# Shaping a nanobody against a DUF2267 protein

The target is a DUF2267 domain-containing protein from Carbonactinospora thermoautotrophica.

Target sequence: MEYFDFVQRVARRTGLDFDSAEGVAVATLRTLADRLSPQEARQLLAQLPGELRGSVPVTRGVNPLDPQAFVCQVAETEHADRETAREHVQAVFTVVRETVSESEMAEVFEALGQEWTDLLGWRAKPHLG

Starting nanobody, numbered sequentially along the chain: QVQLQESGGGLVQPGGSLRLSCSASGSIASILRLGWYRQALGKQRELVANIFNDGRANYIDSVKGRFTISRDNAKNMVYLQMNSLKPEDTAVYFCNAKNFYTPDGGKPEDYWGQGTQVTVSS

Predicted structure:
Amino acid sequence: MEYFDFVQRVARRTGLDFDSAEGVAVATLRTLADRLSPQEARQLLAQLPGELRGSVPVTRGVNPLDPQAFVCQVAETEHADRETAREHVQAVFTVVRETVSESEMAEVFEALGQEWTDLLGWRAKPHLG
Amino acid sequence: QVQLQESGGGLVQPGGSLRLSCSASGSIASILRLGWYRQALGKQRELVANIFNDGRANYIDSVKGRFTISRDNAKNMVYLQMNSLKPEDTAVYFCNAKNFYTPDGGKPEDYWGQGTQVTVSS
């Protein structure tokens, strides 16, 4: 997926203009990269547009955020209320799922765990594909 | 802080060319993304082109192949070369400099110039 298409899809799902949607995408992706191991983050970012890879540093450690803490951190980064940030997180994950392979998305879901199901709308299946 | 000042706007016939310049008051070498936006009368401001510090440039479809963004970090300049201009390109053009949030404590930075008018009319 090309960079402009990724950001425009986030914009359509959030009702934001292009610049705000880009900032929302970067805020969520940086928080996600911190939540994943460095190897998991690199694998995910390798399937995203190169402009987003350059905007999302891979950290050395894992920040073990649960879903609520994740949304709170995104909200602080965006200077937005938590309900707004929750909607942004959901939109960005949806576009990520449209961009990356089913196997990569399944690995991300395995790394996050079942407590993320309500936030992401992702359900565990017998075959995670 | 970085202050941005655009120049190079003017009146041009359809099919003509203009080169917009944006002068920064400070170093742009550390600025992740530089861009040009435009706002036509009665319209919302829209992105035209941006360029990242690794040289990746992006364009909206209506200008792709006609416009070229570039950055000169040594001179603290951003340029927009506009060729094959059309009446629908008429707008005020704004320079933008942006850094994104980082987990490591980089502050978000978002700077705008005052704008330069581009008018394309027969």
């Amino acid at each position: 997926m090309e960079y402009f298409d990724f950001v425009q899809r986030v914009a359509r799902r959030t009702g934001l203009d292009f610049d705000s949607a880009e900032g929302v995408a970067v805020a969520t992706l940086r928080t996600l990269a911190d939540r994943l191991s460095p190897q998991e983050a690199r694998q995910l970012l390798a399937q995203l547009p190169g402009e987003l890879r350059g905007s999302v540093p891979v950290t050395r450690g894992v920040n073990p955020l649960d879903p609520q803490a994740f949304v709170c951190q995104v909200a602080e980064t965006e200077h937005a209320d938590r309900e707004t940030a929750r909607e942004h997180v959901q939109a960005v994950f949806t576009v990520v799922r449209e961009t990356v392979s089913e196997s990569e998305m399944a690995e991300v879901f395995e790394a996050l765990g079942q407590e993320w199901t309500d936030l992401l709308g992702w359900r565990a299946k017998p075959h995670l594909g | 802080q970085v202050q941005l000042q655009e120049s190079g706007g003017g009146l041009v016939q359809p099919g003509g060319s203009l080169r917009l310049s944006c002068s920064a008051s400070g170093s742009i070498a550390s600025i992740l993304r530089l861009g040009w936006y435009r706002q036509a009368l009665g319209k919302q401001r829209e992105l035209v082109a941006n360029i990242f510090n690794d040289g990746r440039a992006n364009y909206i479809d209506s200008v792709k192949g006609r416009f070229t963004i570039s950055r000169d970090n040594a001179k603290n300049m951003v340029y927009l070369q506009m060729n094959s201009l059309k009446p629908e390109d008429t707008a005020v053009y704004f320079c933008n400099a942006k850094n994104f949030y980082t987990p490591d404590g980089g502050k978000p930075e978002d700077y705008w110039g005052q704008g330069t008018q581009v008018t394309v009319s027969s």

All structures and binding outcomes here are computed predictions, and none has been measured.

## Round 1: N99G

N99G, in the binder's CDR3, is predicted to diminish binding. Glycine removes a polar side chain and frees the backbone, but neither version has a reliable placement on the target, so contacts cannot explain the result. The starting design remains the running best.

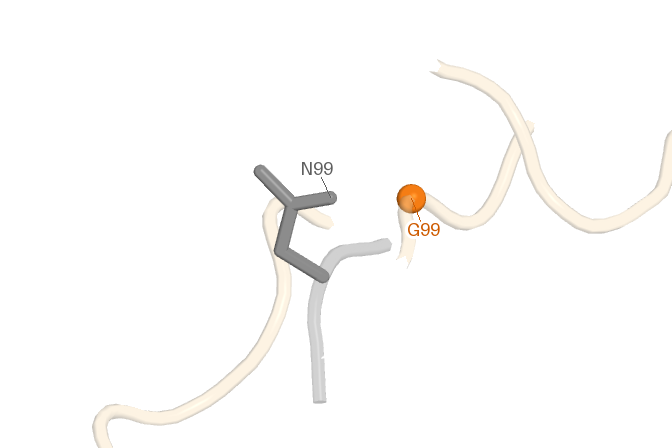
The N99G site, with no target residue near enough to draw; close-ups show old side chains in gray, new ones in orange and target residues in blue. Dashes in these pictures mark polar contacts in a single prediction; the discussion ignores those that don't recur across predictions.

## Round 2: N50A

The CDR2 swap N50A is predicted to boost binding and becomes the running best. Where the asparagine version had no dependable pose, the binder now settles with A50 against the target's F4. A small methyl group plausibly fits beside this aromatic ring better than a larger amide that needs hydrogen-bond partners.

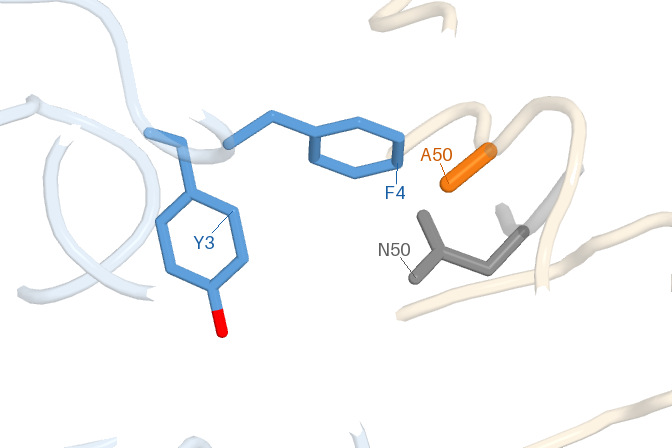
N50A beside target residues Y3 and F4.

## Round 3: F52V + Y101F

Together, F52V in CDR2 and Y101F in CDR3 are predicted to diminish binding, and the pair is dropped. Binder F52 lay against target Y3 and E51; valine keeps these and adds F4. Binder Y101 only grazed target R30, whereas phenylalanine rests on R30, S55 and P57.

The pose shifts, however. Binder L47 leaves target F4, and binder R56 trades its packing on target G50 and E51 for a salt bridge to E2. Binder L32 now meets target E51, but the binder's acidic D54 also approaches that glutamate. Lost packing and charge repulsion may outweigh the new contacts.

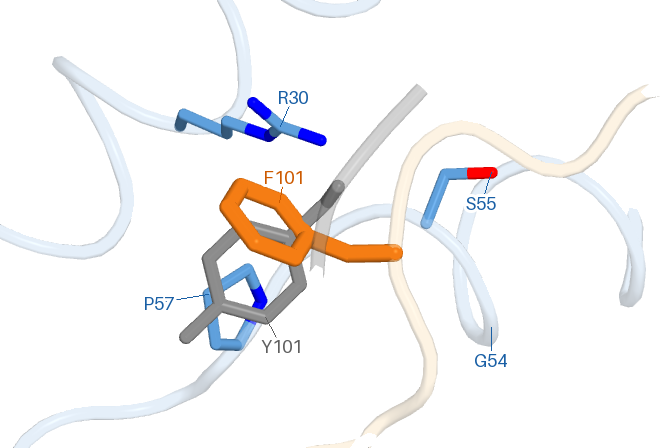
Y101F with target residues R30, G54, S55 and P57.

## Round 4: D104S

With D104S in CDR3, predicted binding is essentially unchanged. Neither side chain holds a lasting contact with the target, which may be why removing the charge matters so little. The running best keeps D104.

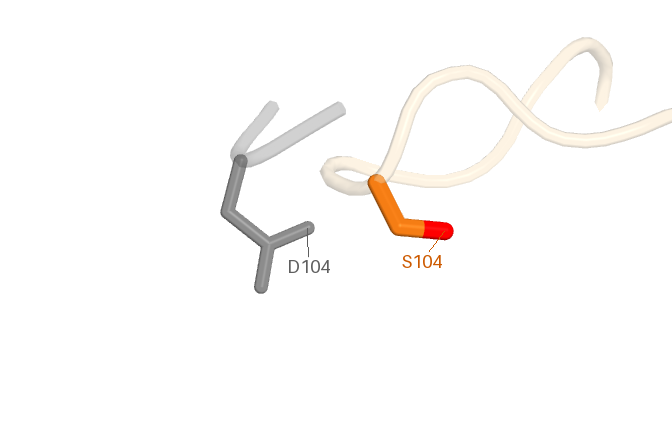
D104S, with the old binder laid onto the new pose and no target residue within drawing range.

## Round 5: L32G + R33L

The CDR1 pair L32G + R33L is predicted to diminish binding sharply and is discarded. Binder L32 covered target G54, while R33 lay along target E22 and formed a salt bridge with it. The variant has no reliable pose. Glycine offers no side chain to pack and leucine cannot pair with an acid, so either loss could be responsible.

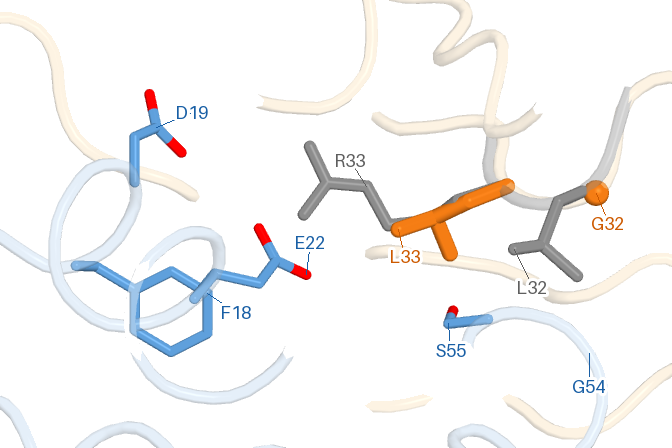
R33L and L32G laid onto the earlier pose, near target F18, D19, E22, G54 and S55.

## Round 6: F52H + R56L

Combining F52H and R56L in CDR2 is predicted to diminish binding greatly, so neither is kept. Binder F52 rested on target Y3 and E51, and R56 on target G50 and E51. Leucine would relieve R56's closeness to the target's positive R53, yet the variant finds no convincing placement. A more polar ring at 52 or a shorter chain at 56 may cover this patch poorly.

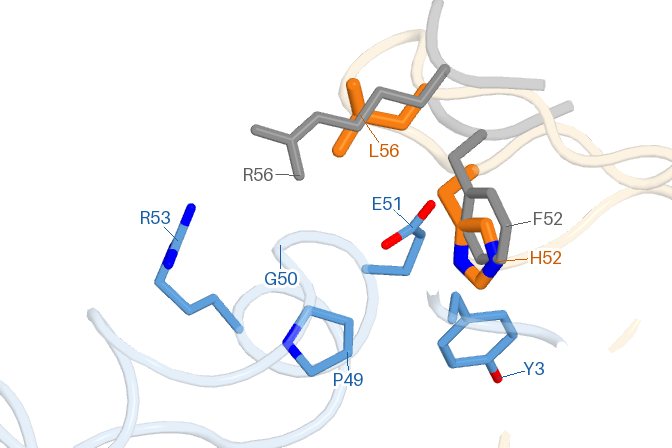
R56L and F52H near target Y3, P49, G50, E51 and R53.

## Round 7: F52M + N58E

F52M + N58E, both in CDR2, is predicted to diminish binding steeply, and the running best stands. Binder N58 touched target F4 and hydrogen-bonded to E51. Glutamate would bring a negative charge toward that acid, while methionine gives up the flat ring that F52 set against target Y3. Either could explain why the pose becomes uncertain.

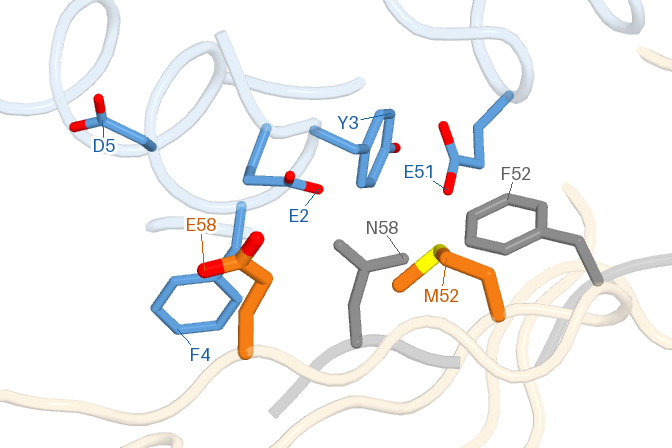
N58E and F52M with target E2, Y3, F4, D5 and E51.

## Round 8: R33N + N58Y

R33N in CDR1 and N58Y in CDR2 are jointly predicted to diminish binding by a wide margin and are set aside. No clear pose survives. At binder position 33, asparagine is probably too short to reach target E22, and it lacks the charge for a salt bridge. At 58, tyrosine may be too bulky for the niche by target F4 and E51.

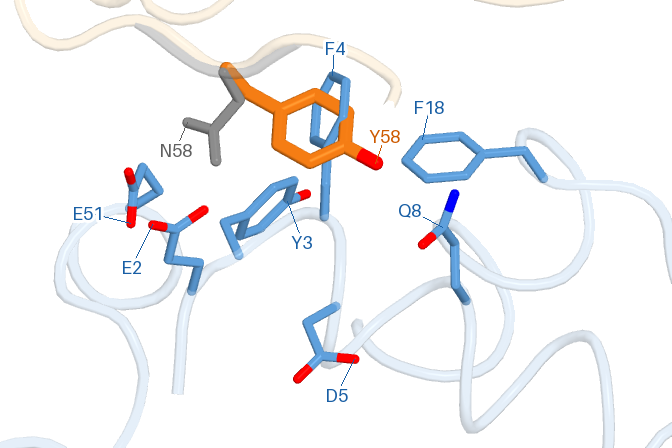
N58Y laid onto the earlier pose, among target E2, Y3, F4, D5, Q8, F18 and E51.

## Round 9: L32D + F52I

When L32D in CDR1 joins F52I in CDR2, the pair is predicted to diminish binding severely. Both are dropped. Aspartate puts a charge where the binder's leucine covered target G54, and branched isoleucine may not match the ring's fit on target Y3 and E51. With no dependable pose, these remain conjectures.

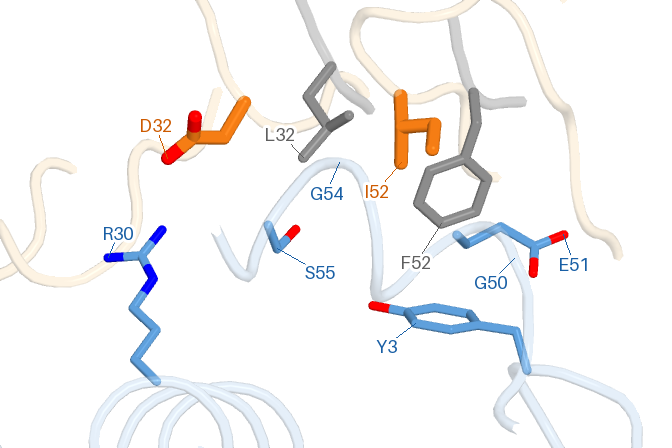
F52I and L32D near target Y3, R30, G50, E51, G54 and S55.

## Round 10: F52K + F100V

F52K + F100V is predicted to diminish binding heavily and is not carried forward. Binder F52 in CDR2 met target Y3 and E51, while F100 in CDR3 leaned on target E22 and V26. Lysine could in principle pair with E51, but the variant has no settled placement, perhaps because it sheds so much aromatic surface.

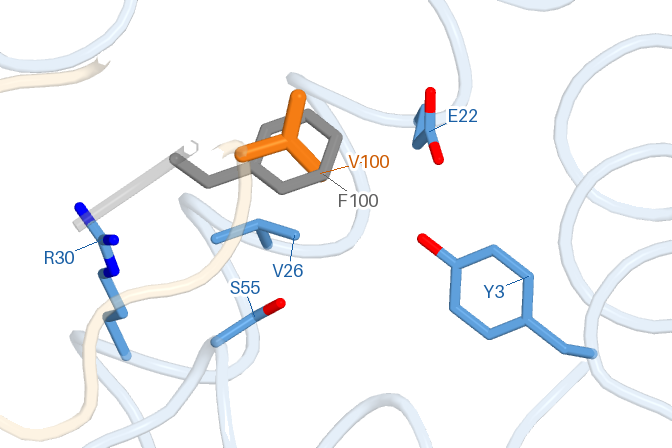
F100V laid onto the earlier pose, with target Y3, E22, V26, R30 and S55.

## Round 11: F52L + N58R

The CDR2 swaps F52L + N58R are predicted to diminish binding drastically, leaving the running best in place. Leucine preserves the greasy character of binder F52, and arginine might complement target E51, yet the pose becomes unreliable. Shape may be what counts, with a flat ring against target Y3 and a compact amide beside target F4 and E51.

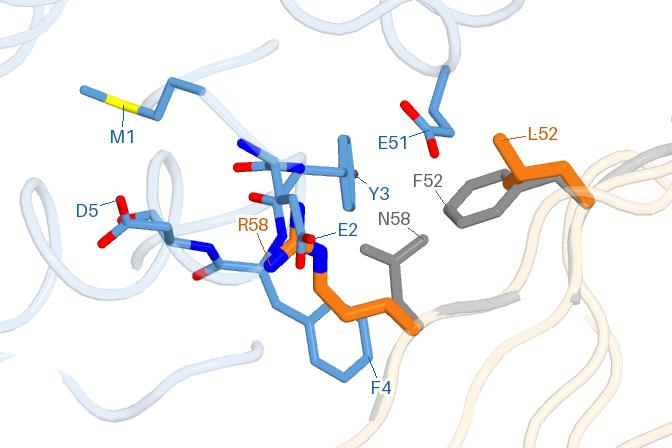
N58R and F52L laid onto the earlier pose, near target M1, E2, Y3, F4, D5 and E51.

## Round 12: A50T + Y59P

A50T + Y59P, again in CDR2, is predicted to diminish binding strongly and is rejected. Binder A50 sat against target F4, which Y59 merely brushed, and the variant cannot be placed with confidence. Threonine may crowd the ring, or proline may distort the binder's backbone.

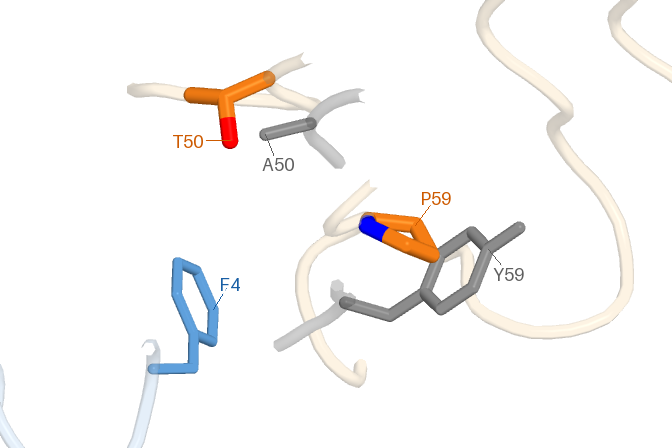
A50T and Y59P beside target F4.

## Round 13: T102S + E109D

In CDR3, T102S + E109D is predicted to boost binding, and both swaps enter the running best. Each shortens a side chain while keeping its chemistry. Neither position makes a sustained target contact before or after, so contacts do not explain the gain; an effect on loop shape is possible.

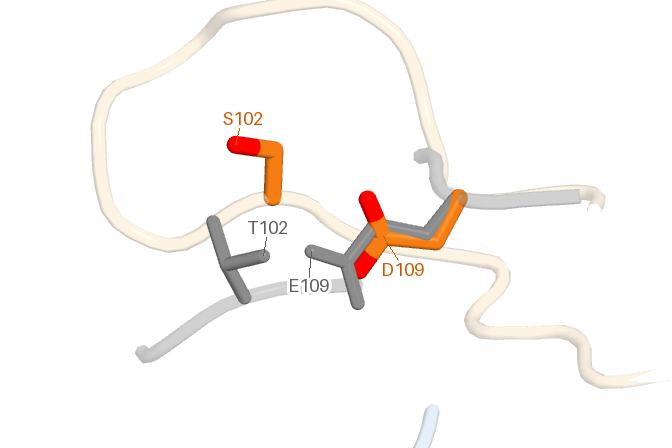
T102S and E109D, with no target residue close enough to draw.

## Round 14: A29S + N99G

A29S in CDR1, paired with N99G in CDR3, is predicted to boost binding, and the pair is carried forward. Neither position steadily touches the target in either version, but other contacts rearrange. Binder R33 gains a salt bridge to target D19, and Y101 gains a hydrogen bond to target E22 and packing on G23. Meanwhile binder L32 leaves target S55, and F100 leaves target E22 and V26.

Glycine may let CDR3 reseat itself. However, N99G alone was unfavorable in the starting design, so the benefit may depend on the intervening swaps or come from A29S.

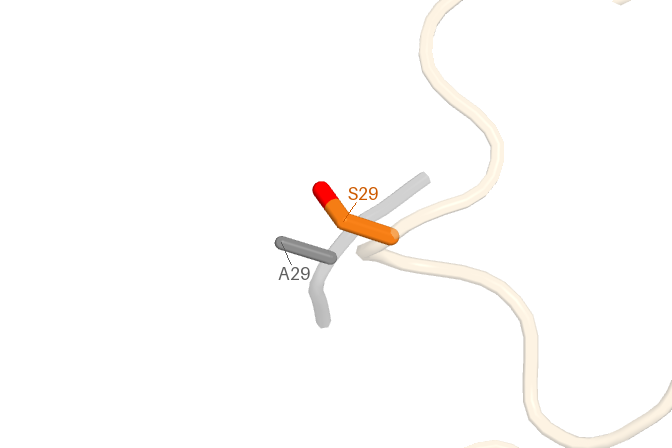
A29S, with no target residue near enough to appear.

## Round 15: A50N

Reverting CDR2 with A50N is predicted to diminish binding dramatically, so alanine stays. The binder's contact with target F4 gives way to an uncertain pose. This single swap mirrors round 2 and supports the inference that the spot needs a small nonpolar side chain.

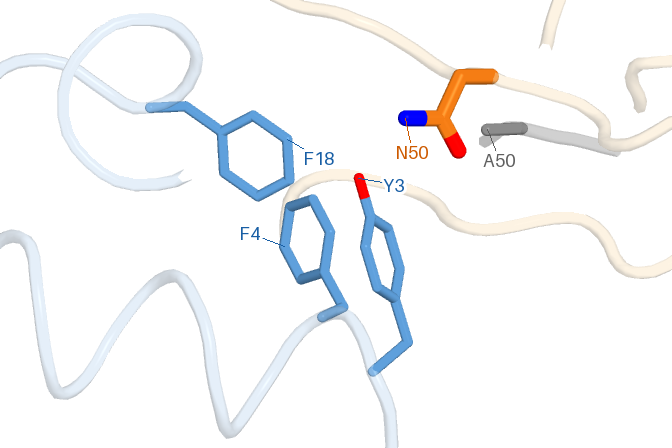
A50N with target Y3, F4 and F18.

## Round 16: A50N + R56K

The CDR2 pair A50N + R56K is predicted to diminish binding markedly and is discarded. Binder A50 met target F4 and R56 met target G50 and E51, but the variant has no trustworthy pose. Lysine keeps the positive charge and does not rescue the design. Since A50N alone causes a large drop, little can be concluded about R56K.

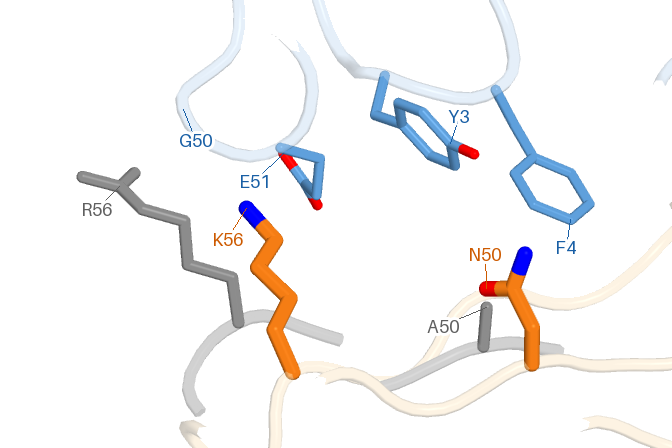
R56K and A50N near target Y3, F4, G50 and E51.

## What the target wants

The best design overall comes from round 14 and carries A29S + N50A + N99G + T102S + E109D. It is predicted to bind far better than the start, with a confidently modelled interface.

Final sequence: QVQLQESGGGLVQPGGSLRLSCSASGSISSILRLGWYRQALGKQRELVAAIFNDGRANYIDSVKGRFTISRDNAKNMVYLQMNSLKPEDTAVYFCNAKGFYSPDGGKPDDYWGQGTQVTVSS

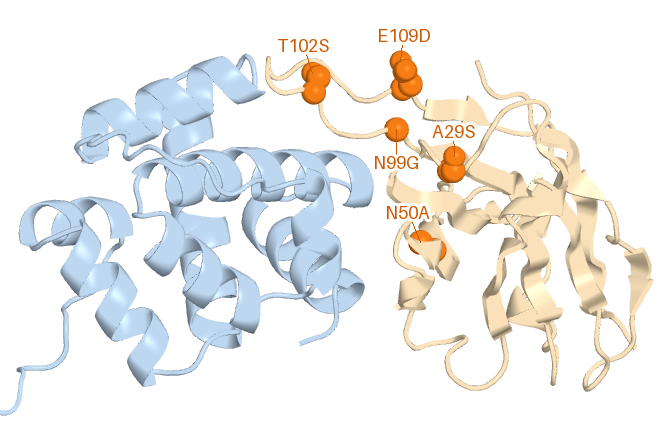
The whole final complex, with the target pale blue, the binder pale orange and side chains that differ from the start as orange spheres.

The predictions favor a snug, largely nonpolar pocket for target F4, built from binder A50, N58 and framework residues L47 and I60, with L47 also reaching target F18. Alanine at 50 has the clearest support. Binder N58 adds hydrogen bonds to target E51 and the backbone of Y3 and F4. Nearby, the favored design keeps aromatic F52 on target Y3 and E51, long-chained R56 on target G50 and E51, and nonpolar L32 over target G54.

The target's acids are met by positive charges and hydrogen-bond donors. Binder R33 and K98 both form salt bridges with target D19 and E22, and K64 pairs with target E2. Binder Y37 hydrogen-bonds to target D19, and Y101 to target E22 while lying across G23 and V26. The backbone of binder Y101 and S102 engages target R30.

The predictions argue most directly against asparagine at binder position 50. They also disfavor removing the charge at 33, placing acids near target E51, and replacing L32, F52 or N58, although those changes were only tried in pairs and their individual costs are unknown.